A nanobody against the endoribonuclease YbeY

The target, YbeY from Calditerrivibrio nitroreducens: MEIIFLIDNEKDYPLNVDMLQDISYEILKHEKISFPFNTAEISLVITDDEEMKEINRLYRKIDSTTDVLSFPINDGKDIKSNILGDIVISYDKAKSQSVENECTIEEEIAFLFIHGLLHLLGYDHDSSEVDEKEMFEMQEDFFQKFFNK

The starting nanobody (VHH), 124 residues long: QVQLQESGGGLVQAGESLRLSCAASGGTSDLVLMGWFRQAPGKEREFVASILVPLGREYAMDFVKGRFTISRDNSKNTLYLQMNSLKPEDTAVYYCAAADEFGGSISSMENGYWGQGTQVTVSS

Predicted complex (target, then binder):
Amino acid sequence: MEIIFLIDNEKDYPLNVDMLQDISYEILKHEKISFPFNTAEISLVITDDEEMKEINRLYRKIDSTTDVLSFPINDGKDIKSNILGDIVISYDKAKSQSVENECTIEEEIAFLFIHGLLHLLGYDHDSSEVDEKEMFEMQEDFFQKFFNK
Amino acid sequence: QVQLQESGGGLVQAGESLRLSCAASGGTSDLVLMGWFRQAPGKEREFVASILVPLGREYAMDFVKGRFTISRDNSKNTLYLQMNSLKPEDTAVYYCAAADEFGGSISSMENGYWGQGTQVTVSS
């Protein structure tokens, strides 16, 4: 399987694209839903709190920043397109959260990326409490796989 | 309430081009996703392409990739579908759809606003 990133990183923040590509491959390989394509295309935007606040205001009508937003194209776990959607990460939030979580910024960006990718694959906060817990456990499991070994 | 009106359909020969337009009116400032669907005779309606507003991200299904280009003119609240290298298999009613709910998925448009459709017929 090939992972295609469309990256928007205008401020040229440090970003380990190869790591994110490896993470994406592992998630898609071990995903419980059927993935019927040989390629996955992901749009990744790395930005600051100012732009994230504007995006959050326009899309969620919330006048504040956040750490990650995702915009899935597929309907839940029914994957009909190899284009998965957009993941938008605030580098400012990743930086502050890395201090709080006592990890590197690279690790925090990976953690947020995993969250966003699971969203693109149909693991949704709006679903039942069971699905939300499953998503968090998957996010933790993939994070530990890449960083504690 | 958001209203969508398609135009630009018609009869063309295989290999020719058409440009579809979708004029949006009403409370359009809250739209987050706009796109095109099509329904061929005897078939289910299928997703063709969409654009994420205002980020401008474009998504198109593989069966039209390289041939169809979606675009939007924010100043005119108009969505376009440029259809090149048309094939008889592209014959369908083409529908404009839009969503104002956060989520950005195909389902958001399916449960959102719809136009009345415009017929595209491609003869061999």
């Amino acid at each position: 399987m090939e992972i295609i990133f469309l990256i928007d990183n205008e401020k040229d923040y440090p970003l380990n694209v190869d790591m994110l590509q490896d993470i994406s491959y592992e998630i898609l390989k071990h995903e419980k839903i059927s993935f019927p394509f040989n390629t996955a295309e992901i749009s990744l935007v790395i930005t600051d709190d100012e732009e994230m606040k504007e995006i959050n205001r326009l899309y969620r009508k919330i006048d504040s920043t956040t750490d990650v937003l995702s915009f899935p194209i597929n309907d839940g776990k029914d994957i009909k397109s190899n284009i998965l959607g957009d993941i938008v990460i605030s580098y400012d939030k990743a930086k502050s959260q890395s201090v709080e979580n006592e990890c590197t910024i690279e690790e925090e960006i990976a953690f947020l990326f995993i969250h966003g990718l699971l969203h693109l694959l149909g693991y949704d906060h709006d679903s039942s409490e069971v699905d939300e817990k499953e998503m968090f456990e998957m996010q933790e499991d993939f994070f530990q796989k890449f960083f504690n070994k | 309430q958001v209203q969508l009106q398609e135009s630009g359909g018609g009869l063309v020969q295989a290999g020719e081009s058409l440009r579809l337009s979708c004029a949006a009116s009403g409370g359009t400032s809250d739209l987050v996703l706009m796109g095109w669907f099509r329904q061929a005779p005897g078939k289910e309606r299928e997703f063709v392409a969409s654009i994420l507003v205002p980020l401008g991200r474009e998504y198109a299904m593989d069966f039209v990739k390289g041939r169809f280009t979606i675009s939007r003119d924010n100043s005119k609240n108009t969505l376009y579908l440029q259809m090149n290298s048309l094939k008889p298999e592209d014959t369908a009613v083409y529908y404009c759809a839009a969503a104002d709910e956060f989520g950005g998925s195909i389902s958001s448009m399916e449960n959102g606003y719809w136009g009345q459709g415009t017929q595209v017929t491609v003869s061999s």

The site spans helix, strand and loop. On the target, Ile55, Arg57, Leu58 and Tyr59 are helical, Ser43, Phe71, Pro72, Asp86 and Val88 lie in strands, and Lys61, Ile73, Asp75, Lys80, Ser81 and Ile83 lie in loops. Every structure and effect described here is computed, and none rests on a binding measurement.

Residues are numbered sequentially along each chain, with no antibody numbering scheme. Substitutions are always in the binder, and each variant is made from and compared with the incumbent, the best design so far. The first incumbent is the starting nanobody, which has no reliably modelled position on the target.

1. Ser107→Val, in CDR3, is predicted to impair binding. A small hydroxyl side chain gives way to a branched hydrocarbon, but neither design docks convincingly, so no contact can account for the difference. The starting design stays.

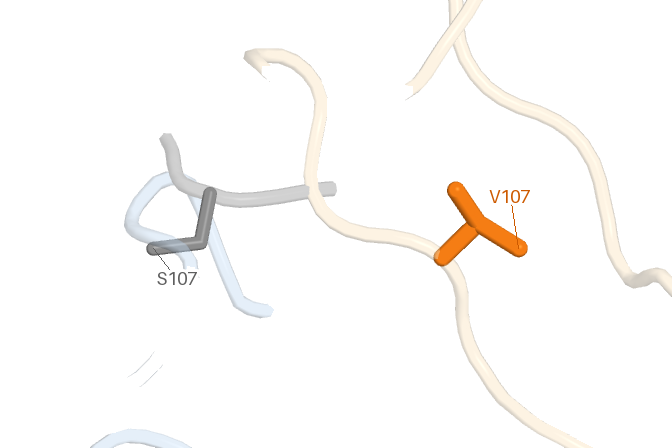
Ser107→Val with no target residue near enough to draw, in the close-up colours of gray for the old side chain, orange for the new and blue for any target residues. Here and below, any dashes link polar atoms that lie close in one sampled model; the discussion ignores those that don't recur across predictions.

2. Leu52→Lys/Tyr59→His, both in CDR2, is predicted to impair binding. The pair replaces an aliphatic side chain with a charged one and a phenol with a smaller, more polar ring. The complex remains ill defined, and neither substitution can be singled out.

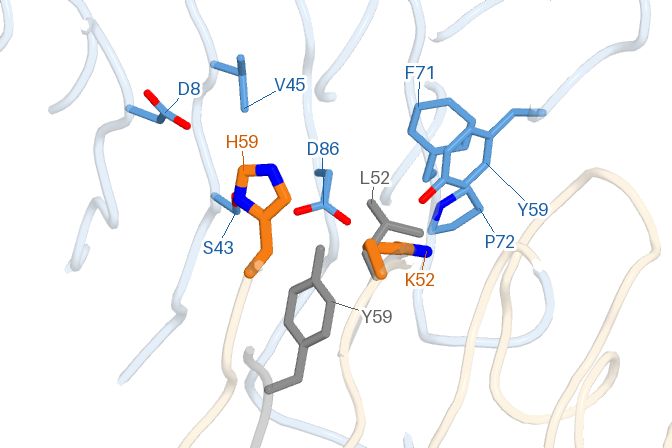
Leu52→Lys/Tyr59→His, with the old binder overlaid on the new pose, near target Tyr59, Phe71 and Asp86.

3. Leu52→Ile is predicted to improve binding. A defined pose now emerges, with Ile52 resting against target Phe71. Leucine and isoleucine have the same size and differ in where they branch, so the gain probably reflects a better-shaped fit to the aromatic ring. This variant becomes the incumbent.

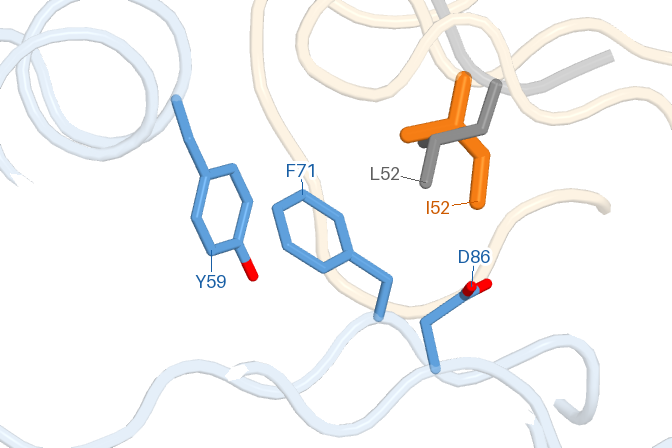
Leu52→Ile beside target Tyr59, Phe71 and Asp86.

4. Gly103→Met/Ile106→Ser, in CDR3, is predicted to impair binding severely. In the incumbent, Gly103 only grazes target Pro72 and Ile106 only grazes target Ile73, yet the variant has no dependable pose. Such light contacts explain little, although lost glycine flexibility or lost hydrophobic surface could matter.

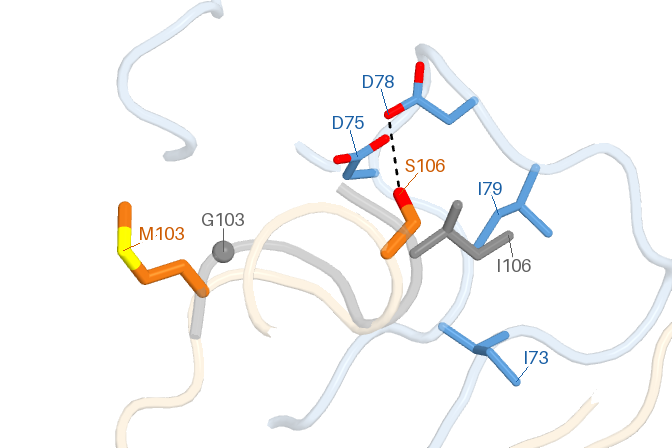
Gly103→Met/Ile106→Ser near target Ile73, Asp75, Asp78 and Ile79.

5. Val32→Leu/Ser107→Leu is predicted to improve binding greatly. In CDR1, Val32 lies against target Tyr59, whereas the longer Leu32 also reaches target Leu58 and Phe71. In CDR3, Leu107 gives up the serine's hydrogen bond and packing with target Asp75 and settles against target Ile73.

Polar contacts form as well: target Arg57 gains a hydrogen bond from the backbone of binder Ser29 and a salt bridge with binder Asp30, while binder Ser105 bonds to the backbone of target Ile73. Fuller hydrophobic packing plausibly seats both loops, though the credit cannot be divided. Both leucines are carried forward.

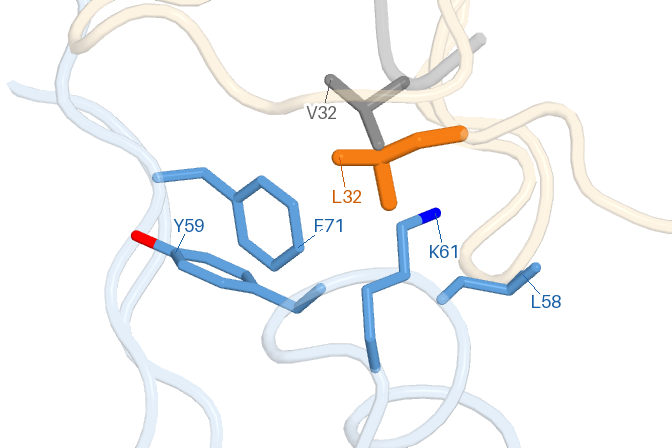
Val32→Leu beside target Leu58, Tyr59, Lys61 and Phe71.

6. For Ile52→Asp, the prediction is sharply impaired binding. The packing against target Phe71 disappears, and the new carboxylate, though hydrogen-bonded to target Tyr59, sits close to the like charge of target Asp86. The pose shifts, binder Leu32 also leaves Phe71, and CDR1 loses its bonds to target Arg57. One new hydrogen bond seems poor compensation for charge repulsion and lost packing.

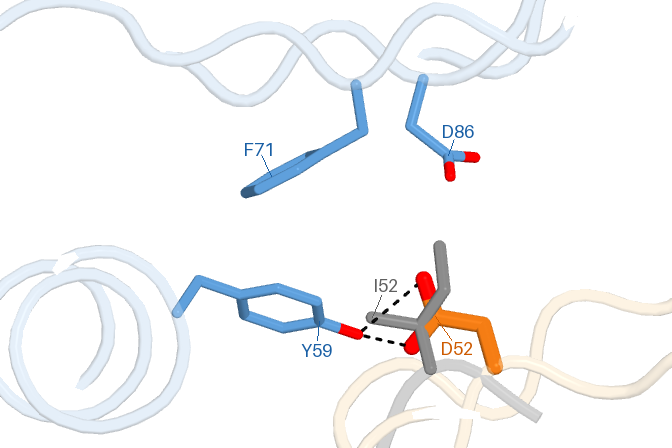
Ile52→Asp among target Tyr59, Phe71 and Asp86.

7. Leu32→Val/Arg57→Asn is predicted to impair binding heavily. The shorter Val32 touches target Leu58 and Tyr59 but no longer Phe71. In CDR2, Asn57 keeps the arginine's hydrogen bond to target Ser43 and its packing on target Asp86, but offers Asp86 a neutral hydrogen bond in place of a salt bridge. CDR1 again loses its bonds to target Arg57, and binder Pro54 parts from target Ile55. New packing by binder Tyr59, Met61 and Asp62 apparently cannot offset these losses.

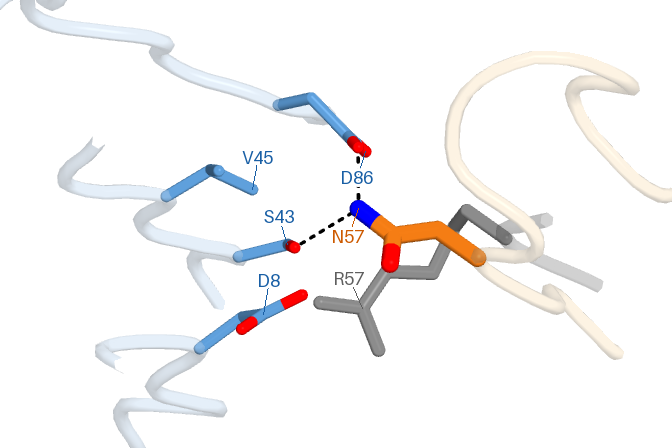
Arg57→Asn near target Asp8, Ser43, Val45 and Asp86.

8. Leu32→Phe/Ile52→Leu is predicted to impair binding by a wide margin. Both incumbent residues lie against target Phe71, and with both replaced the nanobody finds no settled position. The phenylalanine may be too bulky, and leucine at 52 has already fared worse than isoleucine. Hydrophobic character alone appears insufficient on this patch.

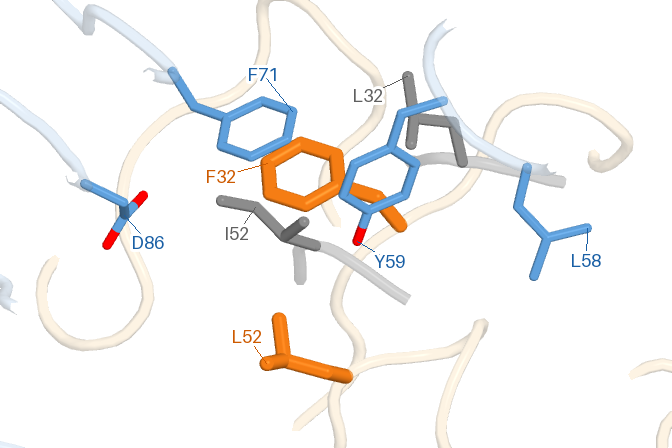
Leu32→Phe/Ile52→Leu with target Leu58, Tyr59, Phe71 and Asp86.

9. With Ile52→Tyr/Arg57→Leu, binding is predicted to be strongly impaired. The variant cannot be placed reliably on the target. Tyrosine may crowd the space that isoleucine fills beside target Phe71, and leucine can supply neither the salt bridge to target Asp86 nor the side-chain hydrogen bond to target Ser43. Either change could be responsible.

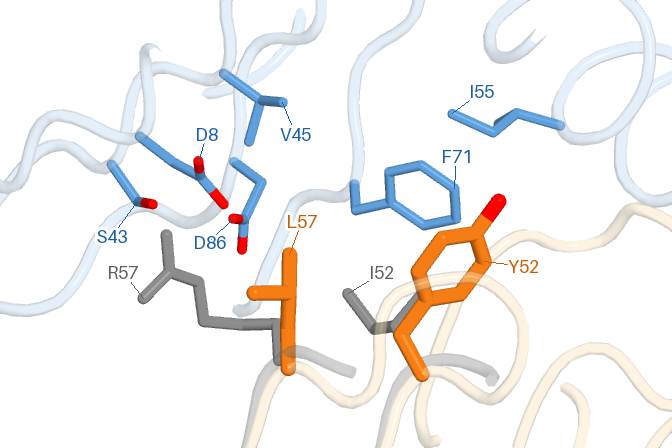
Ile52→Tyr/Arg57→Leu overlaid on the earlier design's pose, near target Ser43, Ile55, Phe71 and Asp86.

10. Asp30→Gly/Ile106→Val is predicted to impair binding substantially. Glycine removes the salt bridge to target Arg57, and the neighbouring backbone bond from binder Ser29 goes too. Val106 retains the main-chain hydrogen bond to target Pro72 and the packing on target Ile73 but, one carbon smaller, loses target Phe71. A new salt bridge from binder Arg57 to target Asp8 does not appear to make up the difference.

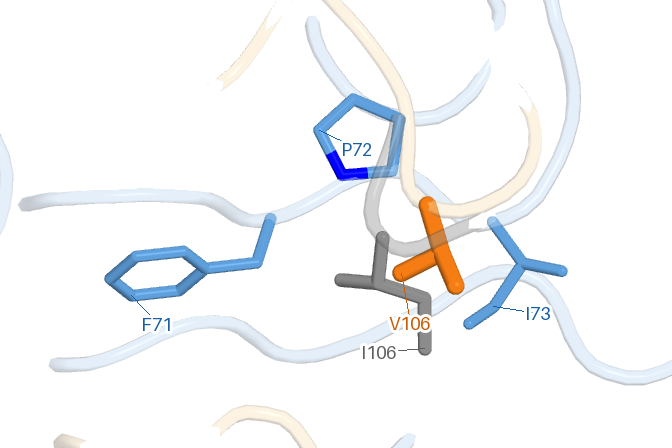
Ile106→Val beside target Phe71, Pro72 and Ile73.

11. Asp100→Thr, in CDR3, is predicted to impair binding markedly. Asp100 hydrogen-bonds to target Lys61 through its backbone, which threonine could in principle also do, so that contact does not explain why the pose becomes uncertain. The aspartate may help shape the loop, or its charge may suit the nearby lysine.

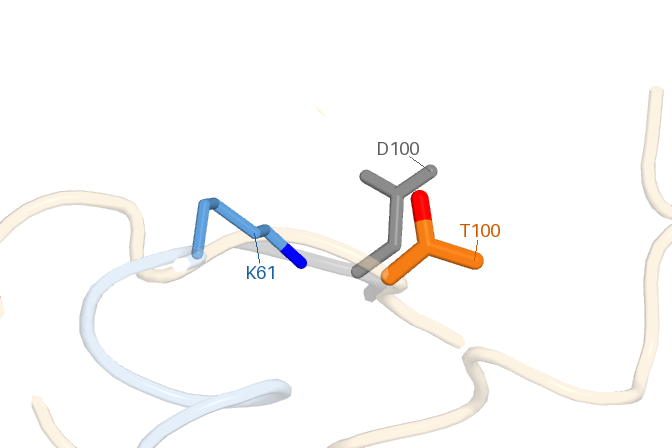
Asp100→Thr overlaid on the earlier design's pose, beside target Lys61.

12. Asn111→Tyr, also in CDR3, is predicted to improve binding considerably. Neither side chain makes a lasting contact with the target. Elsewhere, binder Tyr59 switches its hydrogen bond from target Asp86 to Ser81 and packs against that serine, binder Ser105 comes to rest on target Pro72, and binder Ile106 leaves target Phe71. The effect seems indirect, perhaps through the conformation of CDR3. This variant is the new incumbent.

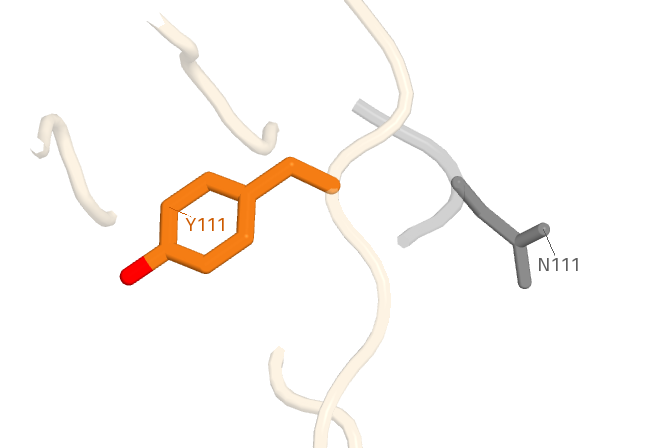
Asn111→Tyr, with no target residue close enough to be shown.

13. Ser105→Ile is predicted to impair binding drastically. Ser105 lies against target Pro72 and hydrogen-bonds to the backbone of target Ile73. Ile105 appears in a different pose, touching target Ile55, Tyr59 and Phe71, with its backbone bonded to target Asp86. These contacts belong to another arrangement altogether, which suggests that the incumbent's pose needs a small polar residue here.

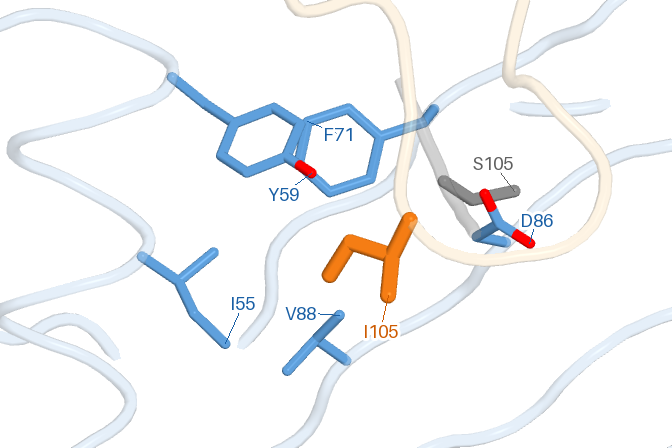
Ser105→Ile, with the old binder overlaid on the new pose, near target Ile55, Tyr59, Phe71, Asp86 and Val88.

14. Gly104→Met/Leu107→Phe is predicted to impair binding to a large degree. Gly104 only brushes target Pro72, while Met104 reaches target His125. Phe107 preserves the leucine's main-chain hydrogen bond to target Ile73 and its packing on Ile73 and Lys80, and adds target Ser81. Binder Tyr59, however, leaves Ser81 and bonds again to target Asp86. The phenyl ring may displace that tyrosine, or the methionine may strain the loop.

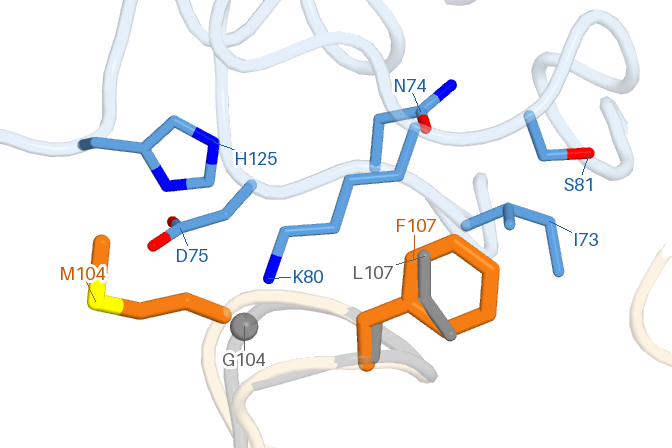
Gly104→Met/Leu107→Phe near target Ile73, Lys80, Ser81 and His125.

15. Binding is predicted to be badly impaired by Leu107→Val/Ser108→Thr. Val107 still touches target Ile73 but loses the main-chain bond to it and the contact with target Lys80. Thr108 lies against target Asp75, as the serine does. Binder Tyr59 again trades target Ser81 for Asp86, and binder Ser29 loses its bond to target Arg57. The valine is the likelier cause, given its result in the first variant, but it is not isolated here.

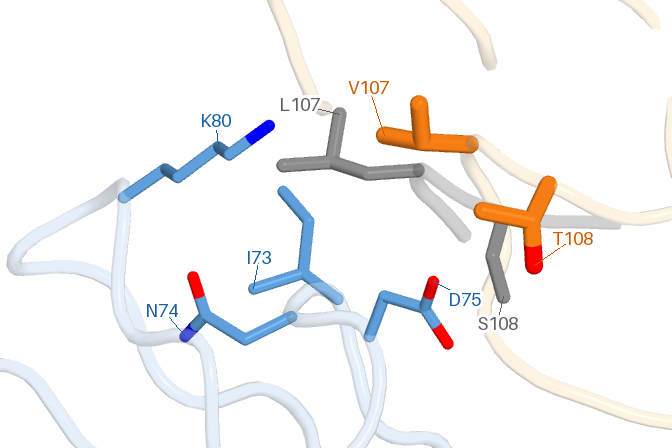
Leu107→Val/Ser108→Thr beside target Ile73, Asn74, Asp75 and Lys80.

16. Ser108→Asn is predicted to leave binding essentially unchanged. Asparagine keeps the packing on target Asp75 and adds a hydrogen bond to it, while binder Ser105 loses its bond to the backbone of target Ile73. Gain and loss may cancel, and the incumbent stands.

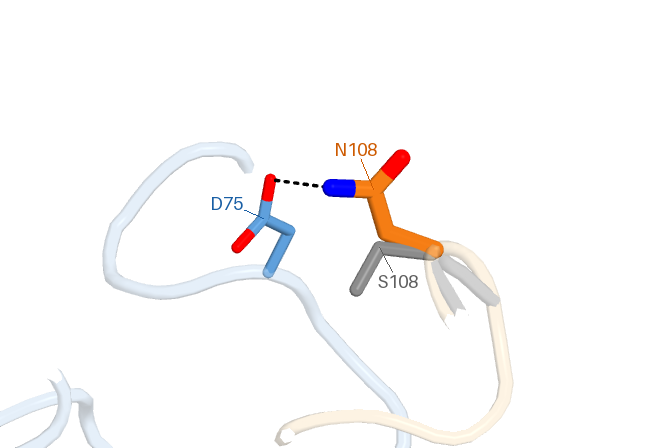
Ser108→Asn beside target Asp75.

The best design overall is variant 12, which carries Val32→Leu/Leu52→Ile/Ser107→Leu/Asn111→Tyr. It has a confidently modelled interface and is predicted to bind far better than the starting nanobody.

Its sequence: QVQLQESGGGLVQAGESLRLSCAASGGTSDLLLMGWFRQAPGKEREFVASIIVPLGREYAMDFVKGRFTISRDNSKNTLYLQMNSLKPEDTAVYYCAAADEFGGSILSMEYGYWGQGTQVTVSS

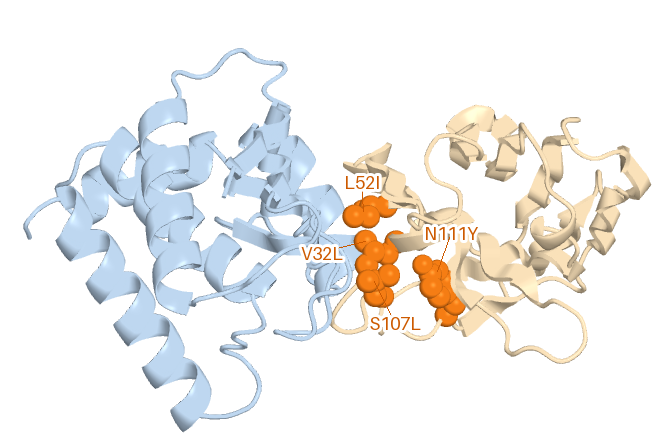
The whole final complex, with the target in pale blue, the binder in pale orange and the side chains that differ from the start as orange spheres.

Against this target, the predictions favor a closely fitted hydrophobic centre around target Phe71. Binder Leu32, Ile52, Leu55 and Phe102 all meet that ring, and binder Pro54 joins Leu32 on target Leu58. Medium aliphatic side chains suit positions 32 and 52, with isoleucine preferred at 52. Pro54, Leu55 and Phe102 are never varied, so their importance is inferred from contacts alone.

Around this centre, the predictions favor complementary charges, with binder Asp30 facing target Arg57 and binder Arg57 facing target Asp86. In CDR3 they favor a small polar Ser105, followed by Ile106 and Leu107, whose backbones pair with target Pro72 and Ile73 while their side chains cover Ile73. Binder Tyr59 sits alongside, against target Ile73, Ser81 and Ile83. Aspartate is preferred at 100 and tyrosine at 111, for reasons the contacts leave open, and position 108 accepts serine or asparagine.

The clearest things to avoid are a negative charge at 52, isoleucine at 105, threonine at 100 and valine at 107. Variants that remove either salt bridge, put aromatic rings at 32, 52 or 107, or replace the glycines at 103 or 104 are also disfavored, though that evidence comes only from paired substitutions.